Refining a minibinder against a bacterial RelE/ParE family toxin

The starting design is a 76-residue minibinder that lays two helices against a bacterial type II toxin-antitoxin system toxin of the RelE/ParE family.

Target sequence: MTYRLEFTARSKAQLGKLPKNAQVRLAERIAALADDPRPPGSRKIKGHSDCYRIRWGDYRIVYTIVDKDLVVLVVCAGHRREVYERLASMEPTIRQLRREELD

Starting design: MKKKKKPSSEELLLLELQEKQERKERKMMIMYQILAEFFIENFLENEKKGGSKSEKEYEEMAAEFEKMFEEIAKKF

The binder's first helix makes most of the contacts. Its Ile34, Leu35 and Phe38 cover a largely nonpolar patch that includes target Phe7, Leu15, Val24 and Ala27. On its second helix, Met68 rests on target Lys20 and Val24, and Lys75 lies near target Arg25. All structures and effects described here come from computation and interface scoring, not from experiment.

Mutations always refer to the binder. Each design is built on and compared with the template, meaning the best design so far, which is initially the starting one.

The first design, p.Met31Val, is predicted to be tolerated, with essentially no change in rank. Methionine packs against target Glu28, and the shorter, branched valine keeps that contact while also meeting target Ala27. The extra contact brings no gain, so the template stays.

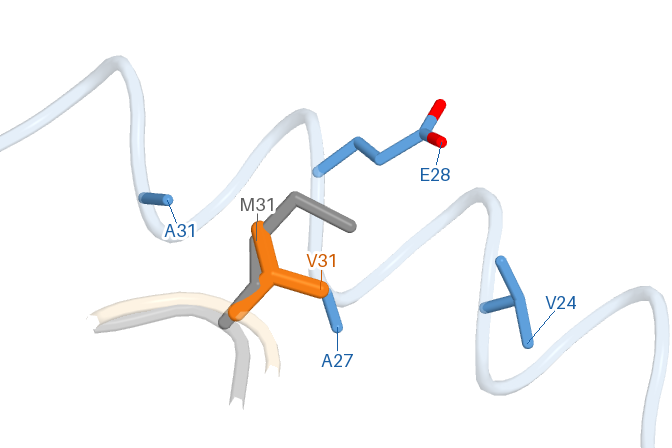
The p.Met31Val site with target Ala27 and Glu28, showing the old side chain in gray, the new one in orange and target residues in blue. Throughout, dashed lines are the polar contacts of just the one model drawn; the text counts only contacts that most of the models share.

With p.Met31Ala, the design ranks level with the template and is not kept. Alanine gives up the packing on target Glu28 and only grazes target Ala27 and Ala31. Elsewhere, binder Ile72 gains contact with target Val24, while binder Phe38 loses target Lys12. Position 31 apparently does not need a long side chain.

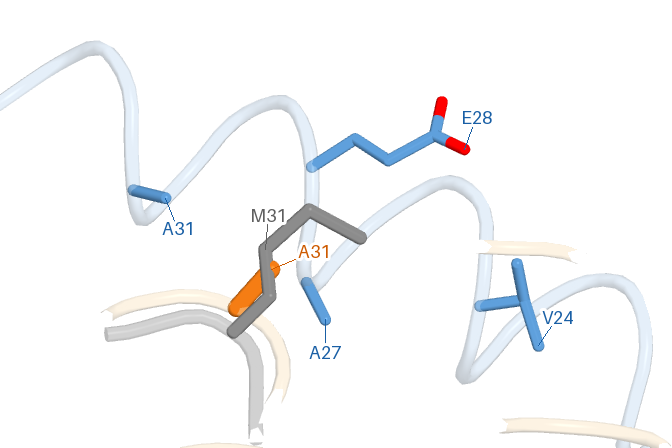
The p.Met31Ala site with target Ala27, Glu28 and Ala31.

The mutation p.Lys27Tyr is predicted to be damaging. Lysine lies against target Glu28, whereas the tyrosine variant cannot be placed on the target with confidence. A stiff aromatic ring may fit this partly acidic edge less well than a flexible polar chain.

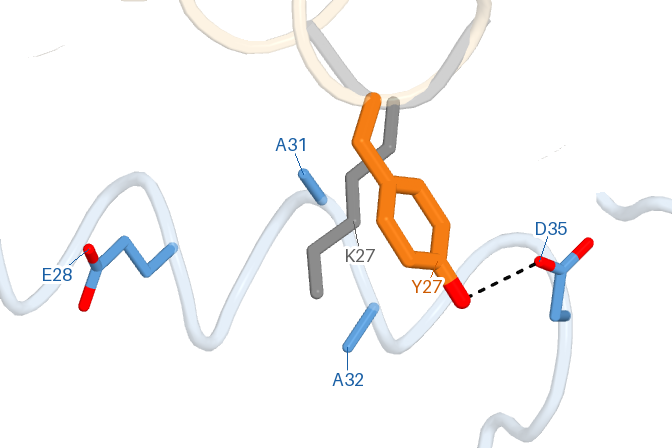
The p.Lys27Tyr site with target Glu28, Ala31, Ala32 and Asp35.

Next, p.Arg23Lys leaves the ranking about where it was. Arginine has no consistent partner here, and lysine merely brushes target Asp35. Exchanging one positive side chain for another at the margin seems to matter little, and the template is unchanged.

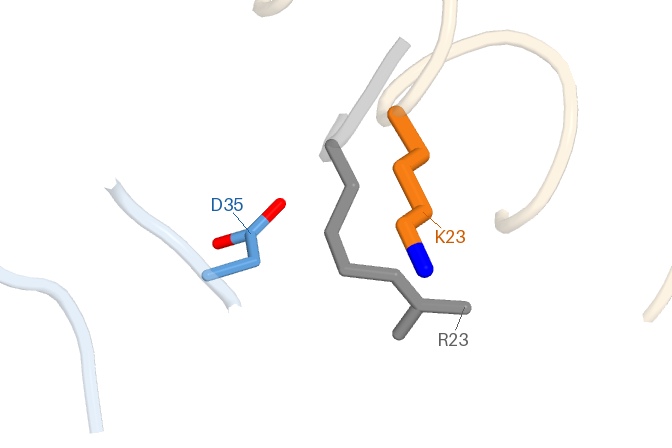
The p.Arg23Lys site with target Asp35.

The design carrying p.Glu37Pro ranks far lower. Glutamate makes only faint contact with target Phe7 and Lys12, yet with proline no reliable binding pose emerges. The likely cause is the backbone: proline lacks the amide hydrogen that a helix needs and could bend the binder's main contact helix.

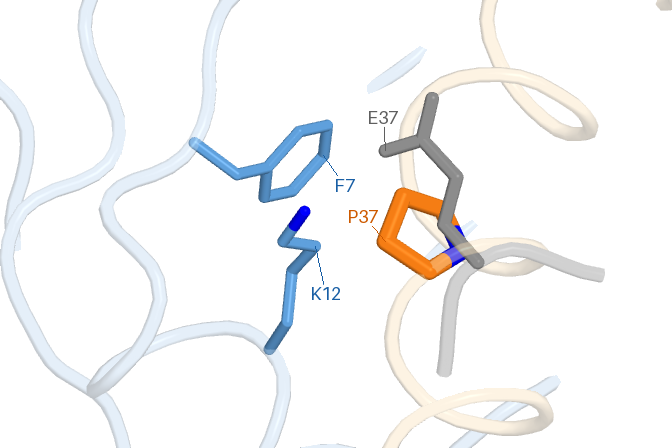
The p.Glu37Pro variant laid onto the template's pose, with target Phe7 and Lys12.

For p.Leu35Glu, the result is far inferior by the score. Leucine packs on target Gln23, Val24 and Ala27, and the glutamate variant has no dependable placement. Burying a carboxylate against this mostly nonpolar surface would strip away its water without supplying an opposite charge.

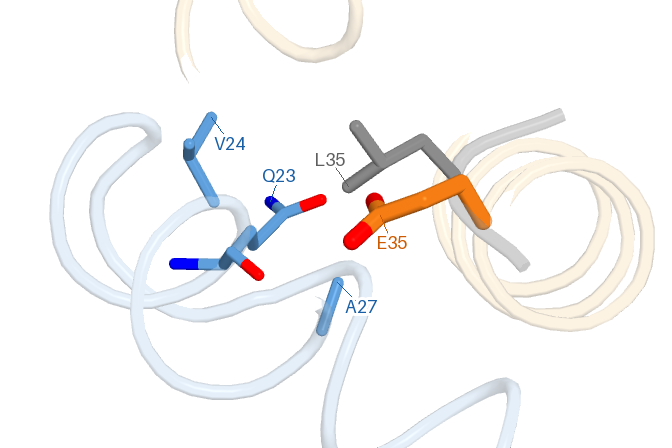
The p.Leu35Glu variant laid onto the template's pose, with target Gln23, Val24 and Ala27.

The combination p.Arg23Val + p.Ile30Ser + p.Ile34Val ranks lower, and its position on the target is uncertain. In the template, binder Ile30 covers target Ala31, and binder Ile34 fits among target Phe7, Ala27, Ile30 and Ala31. Shrinking both plausibly removes useful nonpolar surface, though the three mutations cannot be judged separately.

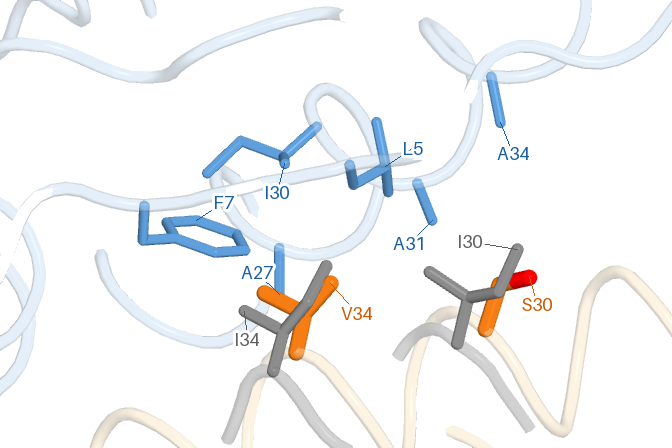
The p.Ile30Ser and p.Ile34Val sites with target Leu5, Phe7, Ala27, Ile30 and Ala31.

The set p.Ile30Leu + p.Met31Ala + p.Phe38Leu + p.Lys75His is predicted to be advantageous and becomes the template. Binder Leu30 keeps its contact with target Ala31 and also reaches target Leu5, while the alanine at binder position 31 touches the surface only lightly. Binder Leu38 retains target Lys12, Leu15 and Gly16, trading Phe7 for Gln23. Where binder Lys75 placed a positive charge near target Arg25, histidine hydrogen-bonds to that arginine and packs on target Glu28.

Unmutated residues adjust too: binder Glu37 forms a salt bridge with target Lys12, binder Arg23 and Lys27 meet target Asp35 and Ala32 respectively, and binder Glu41 loses target Ala13. Better packing and relief of charge repulsion are both plausible explanations, but the gain belongs to the set as a whole.

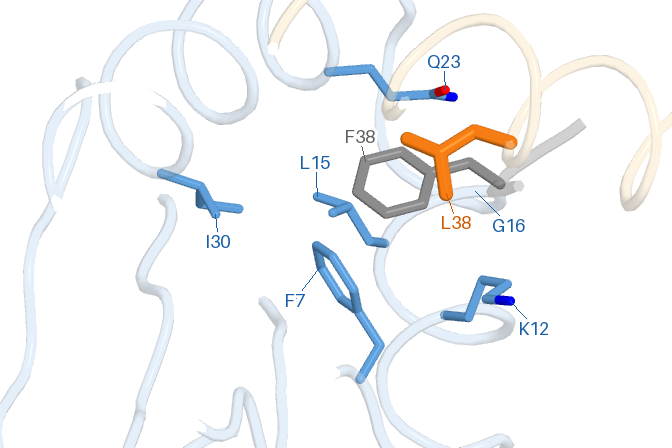
The p.Phe38Leu site with target Phe7, Lys12, Leu15, Gly16 and Gln23.

Adding p.Arg23Pro + p.Leu30Arg + p.Glu37Pro is predicted to be severely damaging. No trustworthy pose remains to support the template's contacts at these positions, with target Asp35, Leu5, Ala31 and Lys12. Proline at 37 was already very harmful alone and may suffice, although a second proline and a charge on a nonpolar patch could add to the harm.

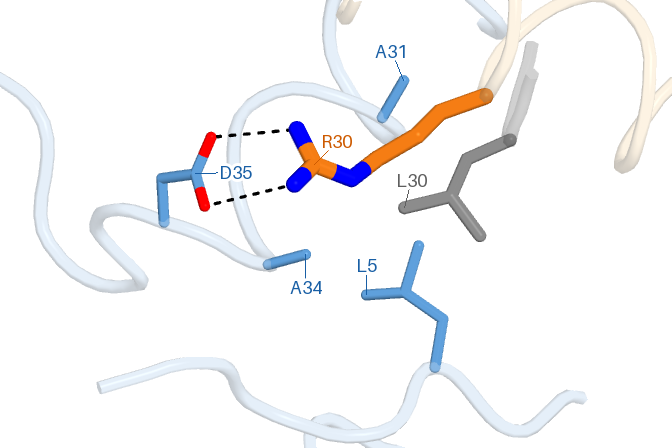
The p.Leu30Arg site with target Leu5, Ala31, Ala34 and Asp35.

The design p.Leu14Glu + p.Gly50Glu + p.Glu71Ala + p.Ile72Val is predicted to be tolerated, ranking about even, and is not carried forward. Binder positions 14 and 50 have no lasting target contact before or after. Position 71 exchanges a salt bridge with target Arg25 for packing on target Val24, and valine at 72 loosens the contact with target Val24 and Glu28. Binder Arg23 also leaves target Asp35. A neutral total like this can conceal opposing effects.

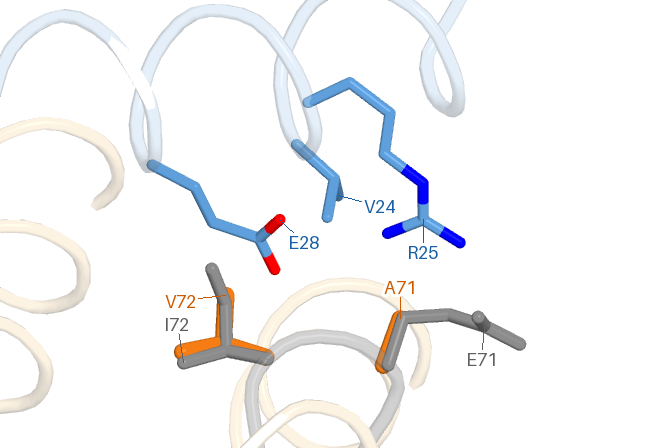
The p.Glu71Ala and p.Ile72Val sites with target Val24, Arg25 and Glu28.

On its own, p.Met68Gln is superior by the score and joins the template. Methionine packs on target Lys20, Gln23 and Val24. Glutamine still lies against Lys20 and Val24, but its amide adds hydrogen bonds to the Lys20 backbone and to Gln23. It probably helps by satisfying polar groups that methionine could only cover.

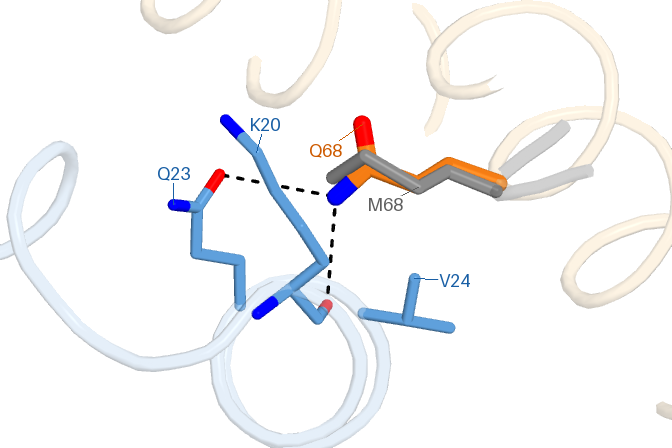
The p.Met68Gln site with target Lys20, Gln23 and Val24.

With p.Arg23His + p.Lys27Ile + p.Leu30Phe, the design ranks much lower. Binder His23 gains a hydrogen bond to target Asp35, and binder Ile27 keeps the lysine's contacts with target Ala31 and Ala32. Binder Phe30 stays on target Ala31 but trades Leu5 for Ala34. Farther away, binder Gln68 loses its packing on target Lys20 and its hydrogen bond to target Gln23. The mutations may together shift the whole binder, outweighing the new local bond.

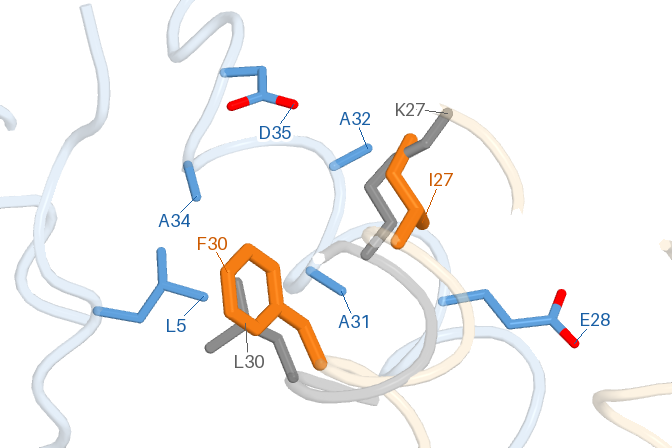
The p.Lys27Ile and p.Leu30Phe sites with target Leu5, Ala31, Ala32, Ala34 and Asp35.

Tried singly, p.Ile72Val ranks higher and is retained. Isoleucine packs on target Val24 and Glu28, which valine only skims, and binder Arg26 loses its contact with target Thr2. These losses do not explain the gain, though a smaller side chain might let the second helix settle more comfortably. The same mutation was part of a neutral set on an earlier template, so context seems to matter.

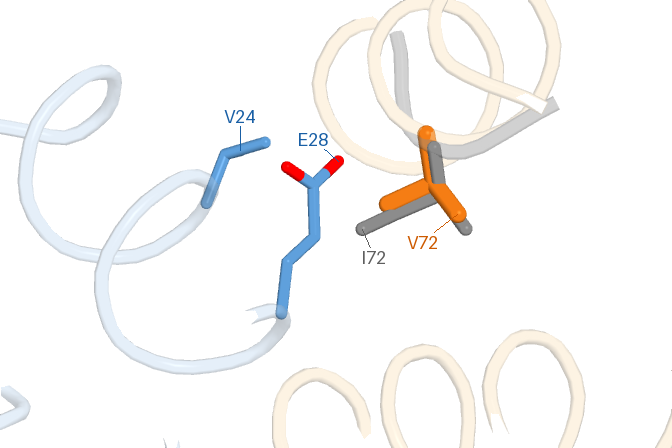
The p.Ile72Val site with target Val24 and Glu28.

The design with p.Glu64Tyr is markedly inferior by the score. Tyrosine packs on target Lys20, which glutamate scarcely reaches. However, binder Gln68 loses both its packing and its backbone hydrogen bond with that lysine, and binder Ala31 loses target Glu28. The ring appears to win its contact at the expense of a more useful neighbor.

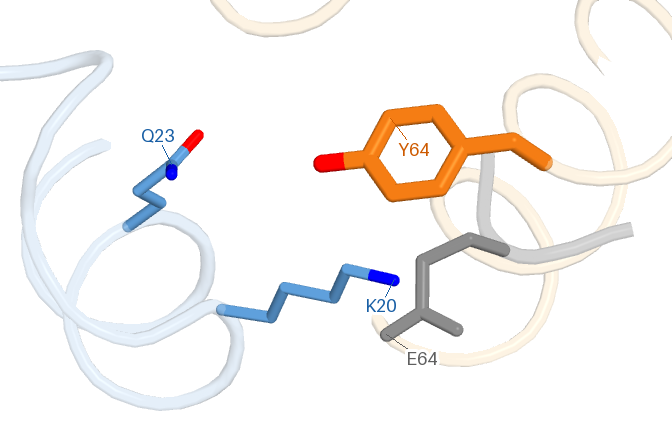
The p.Glu64Tyr site with target Lys20 and Gln23.

The combination p.Arg23Gln + p.Arg26Lys + p.Leu30Met + p.Glu64Gln is predicted to be damaging. Binder positions 23 and 64 remain in marginal contact with target Asp35 and Lys20, respectively. Binder Lys26 preserves the arginine's salt bridge to target Asp35 and adds a hydrogen bond to target Thr2, while binder Met30 adds target Ala34 to Leu5 and Ala31. The contacts offer no clear reason for the decline.

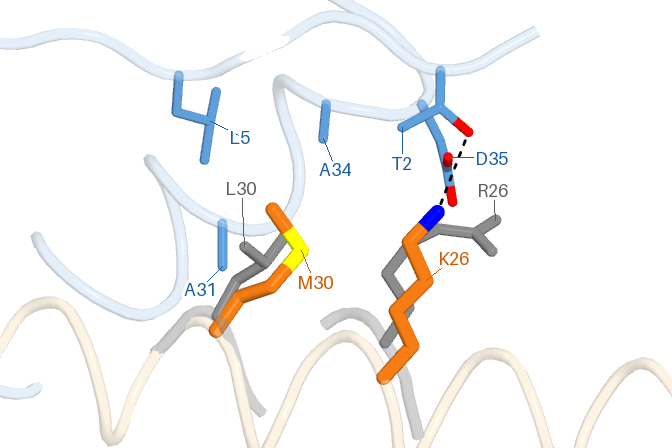
The p.Arg26Lys and p.Leu30Met sites with target Thr2, Leu5, Ala31, Ala34 and Asp35.

Introducing p.Val72Lys makes the design rank far lower. Valine sits lightly against target Val24 and Glu28, but the lysine variant finds no convincing pose. Although Glu28 might seem a good partner, a long, positive side chain could crowd Val24 and be repelled by nearby target Arg25.

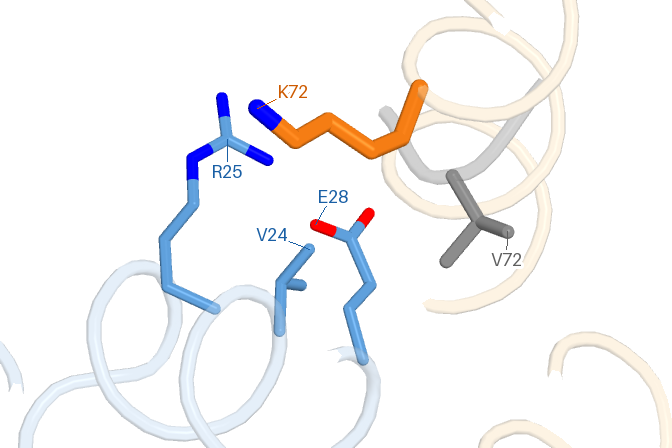
The p.Val72Lys variant laid onto the template's pose, with target Val24, Arg25 and Glu28.

The set p.Leu30Phe + p.Ile34Val + p.Val72Ile is predicted to be strongly damaging, and the complex can no longer be modelled with confidence. It enlarges the residue over target Leu5 and Ala31, trims the one beside target Phe7, and reverses the earlier gain near target Val24. The first two mutations have each appeared in another lower-ranking set, which makes them suspects without isolating either.

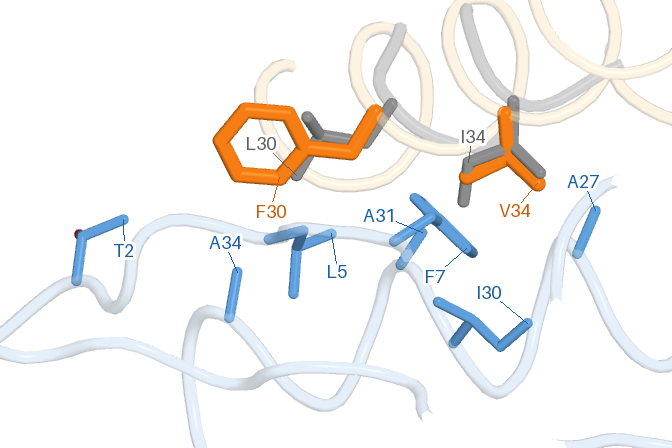
The p.Leu30Phe and p.Ile34Val sites with target Leu5, Phe7, Ala27, Ile30 and Ala31.

The design p.Lys27Gln + p.Tyr32Met + p.Glu37Met is superior by the score and is adopted. Binder Gln27 keeps the packing on target Ala32 and adds a hydrogen bond to target Asp35. Position 32 of the binder has no persistent target contact with either side chain. Binder Met37 gives up the salt bridge to target Lys12 and instead packs on that lysine and target Phe7. An exposed salt bridge may be worth less than extended nonpolar cover, but the individual contributions are unresolved.

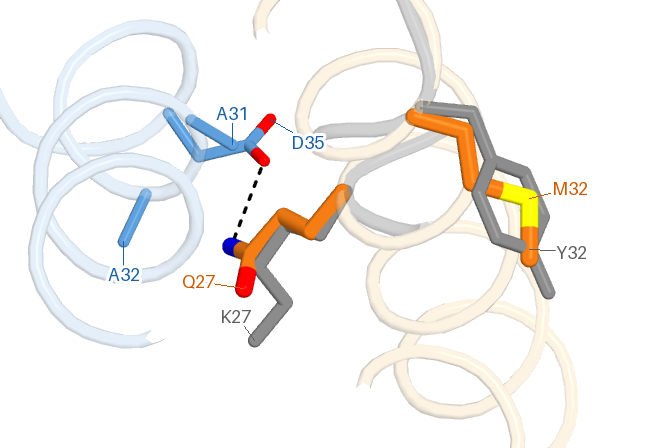
The p.Lys27Gln and p.Tyr32Met sites with target Ala31, Ala32 and Asp35.

This last design is the best overall, ranking far higher than the start with a confidently predicted interface. It carries p.Lys27Gln + p.Ile30Leu + p.Met31Ala + p.Tyr32Met + p.Glu37Met + p.Phe38Leu + p.Met68Gln + p.Ile72Val + p.Lys75His.

Final design: MKKKKKPSSEELLLLELQEKQERKERQMMLAMQILAMLFIENFLENEKKGGSKSEKEYEEMAAEFEKQFEEVAKHF

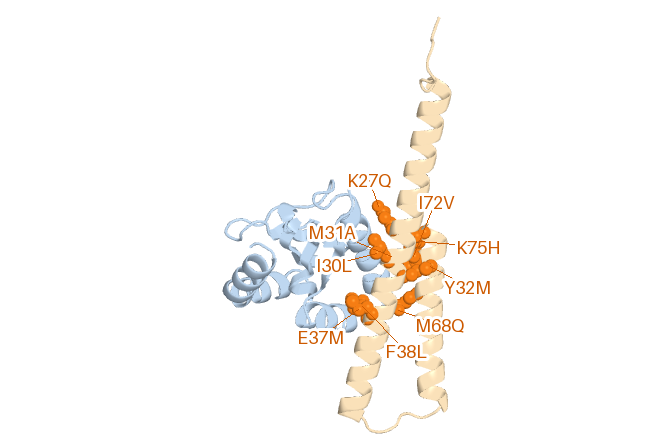
The final complex, with the target in pale blue, the binder in pale orange and the side chains that differ from the start as orange spheres.

Against this target, the predictions favor an unbroken helix with a medium-sized nonpolar face. Binder Leu30, Ile34, Leu35, Met37 and Leu38 cover the patch formed by target Leu5, Phe7, Leu15, Val24, Ala27, Ile30 and Ala31, while binder position 31 can be small. Polar partners suit the rim: binder Arg26 and Gln27 at target Asp35, binder Gln68 at target Lys20 and Gln23, and binder His75 beside target Arg25 and Glu28. Among the retained mutations, glutamine at 68 and the compact valine at 72 have the clearest support, since each improved the ranking alone.

The predictions argue against proline within the contact helix, glutamate at binder position 35, lysine at 72, and tyrosine at 27 or 64. Phenylalanine at 30 and valine at 34 also warrant caution, although they were tried only in combinations. An added contact is no sure predictor of improvement, especially when it displaces hydrogen bonds elsewhere in the interface.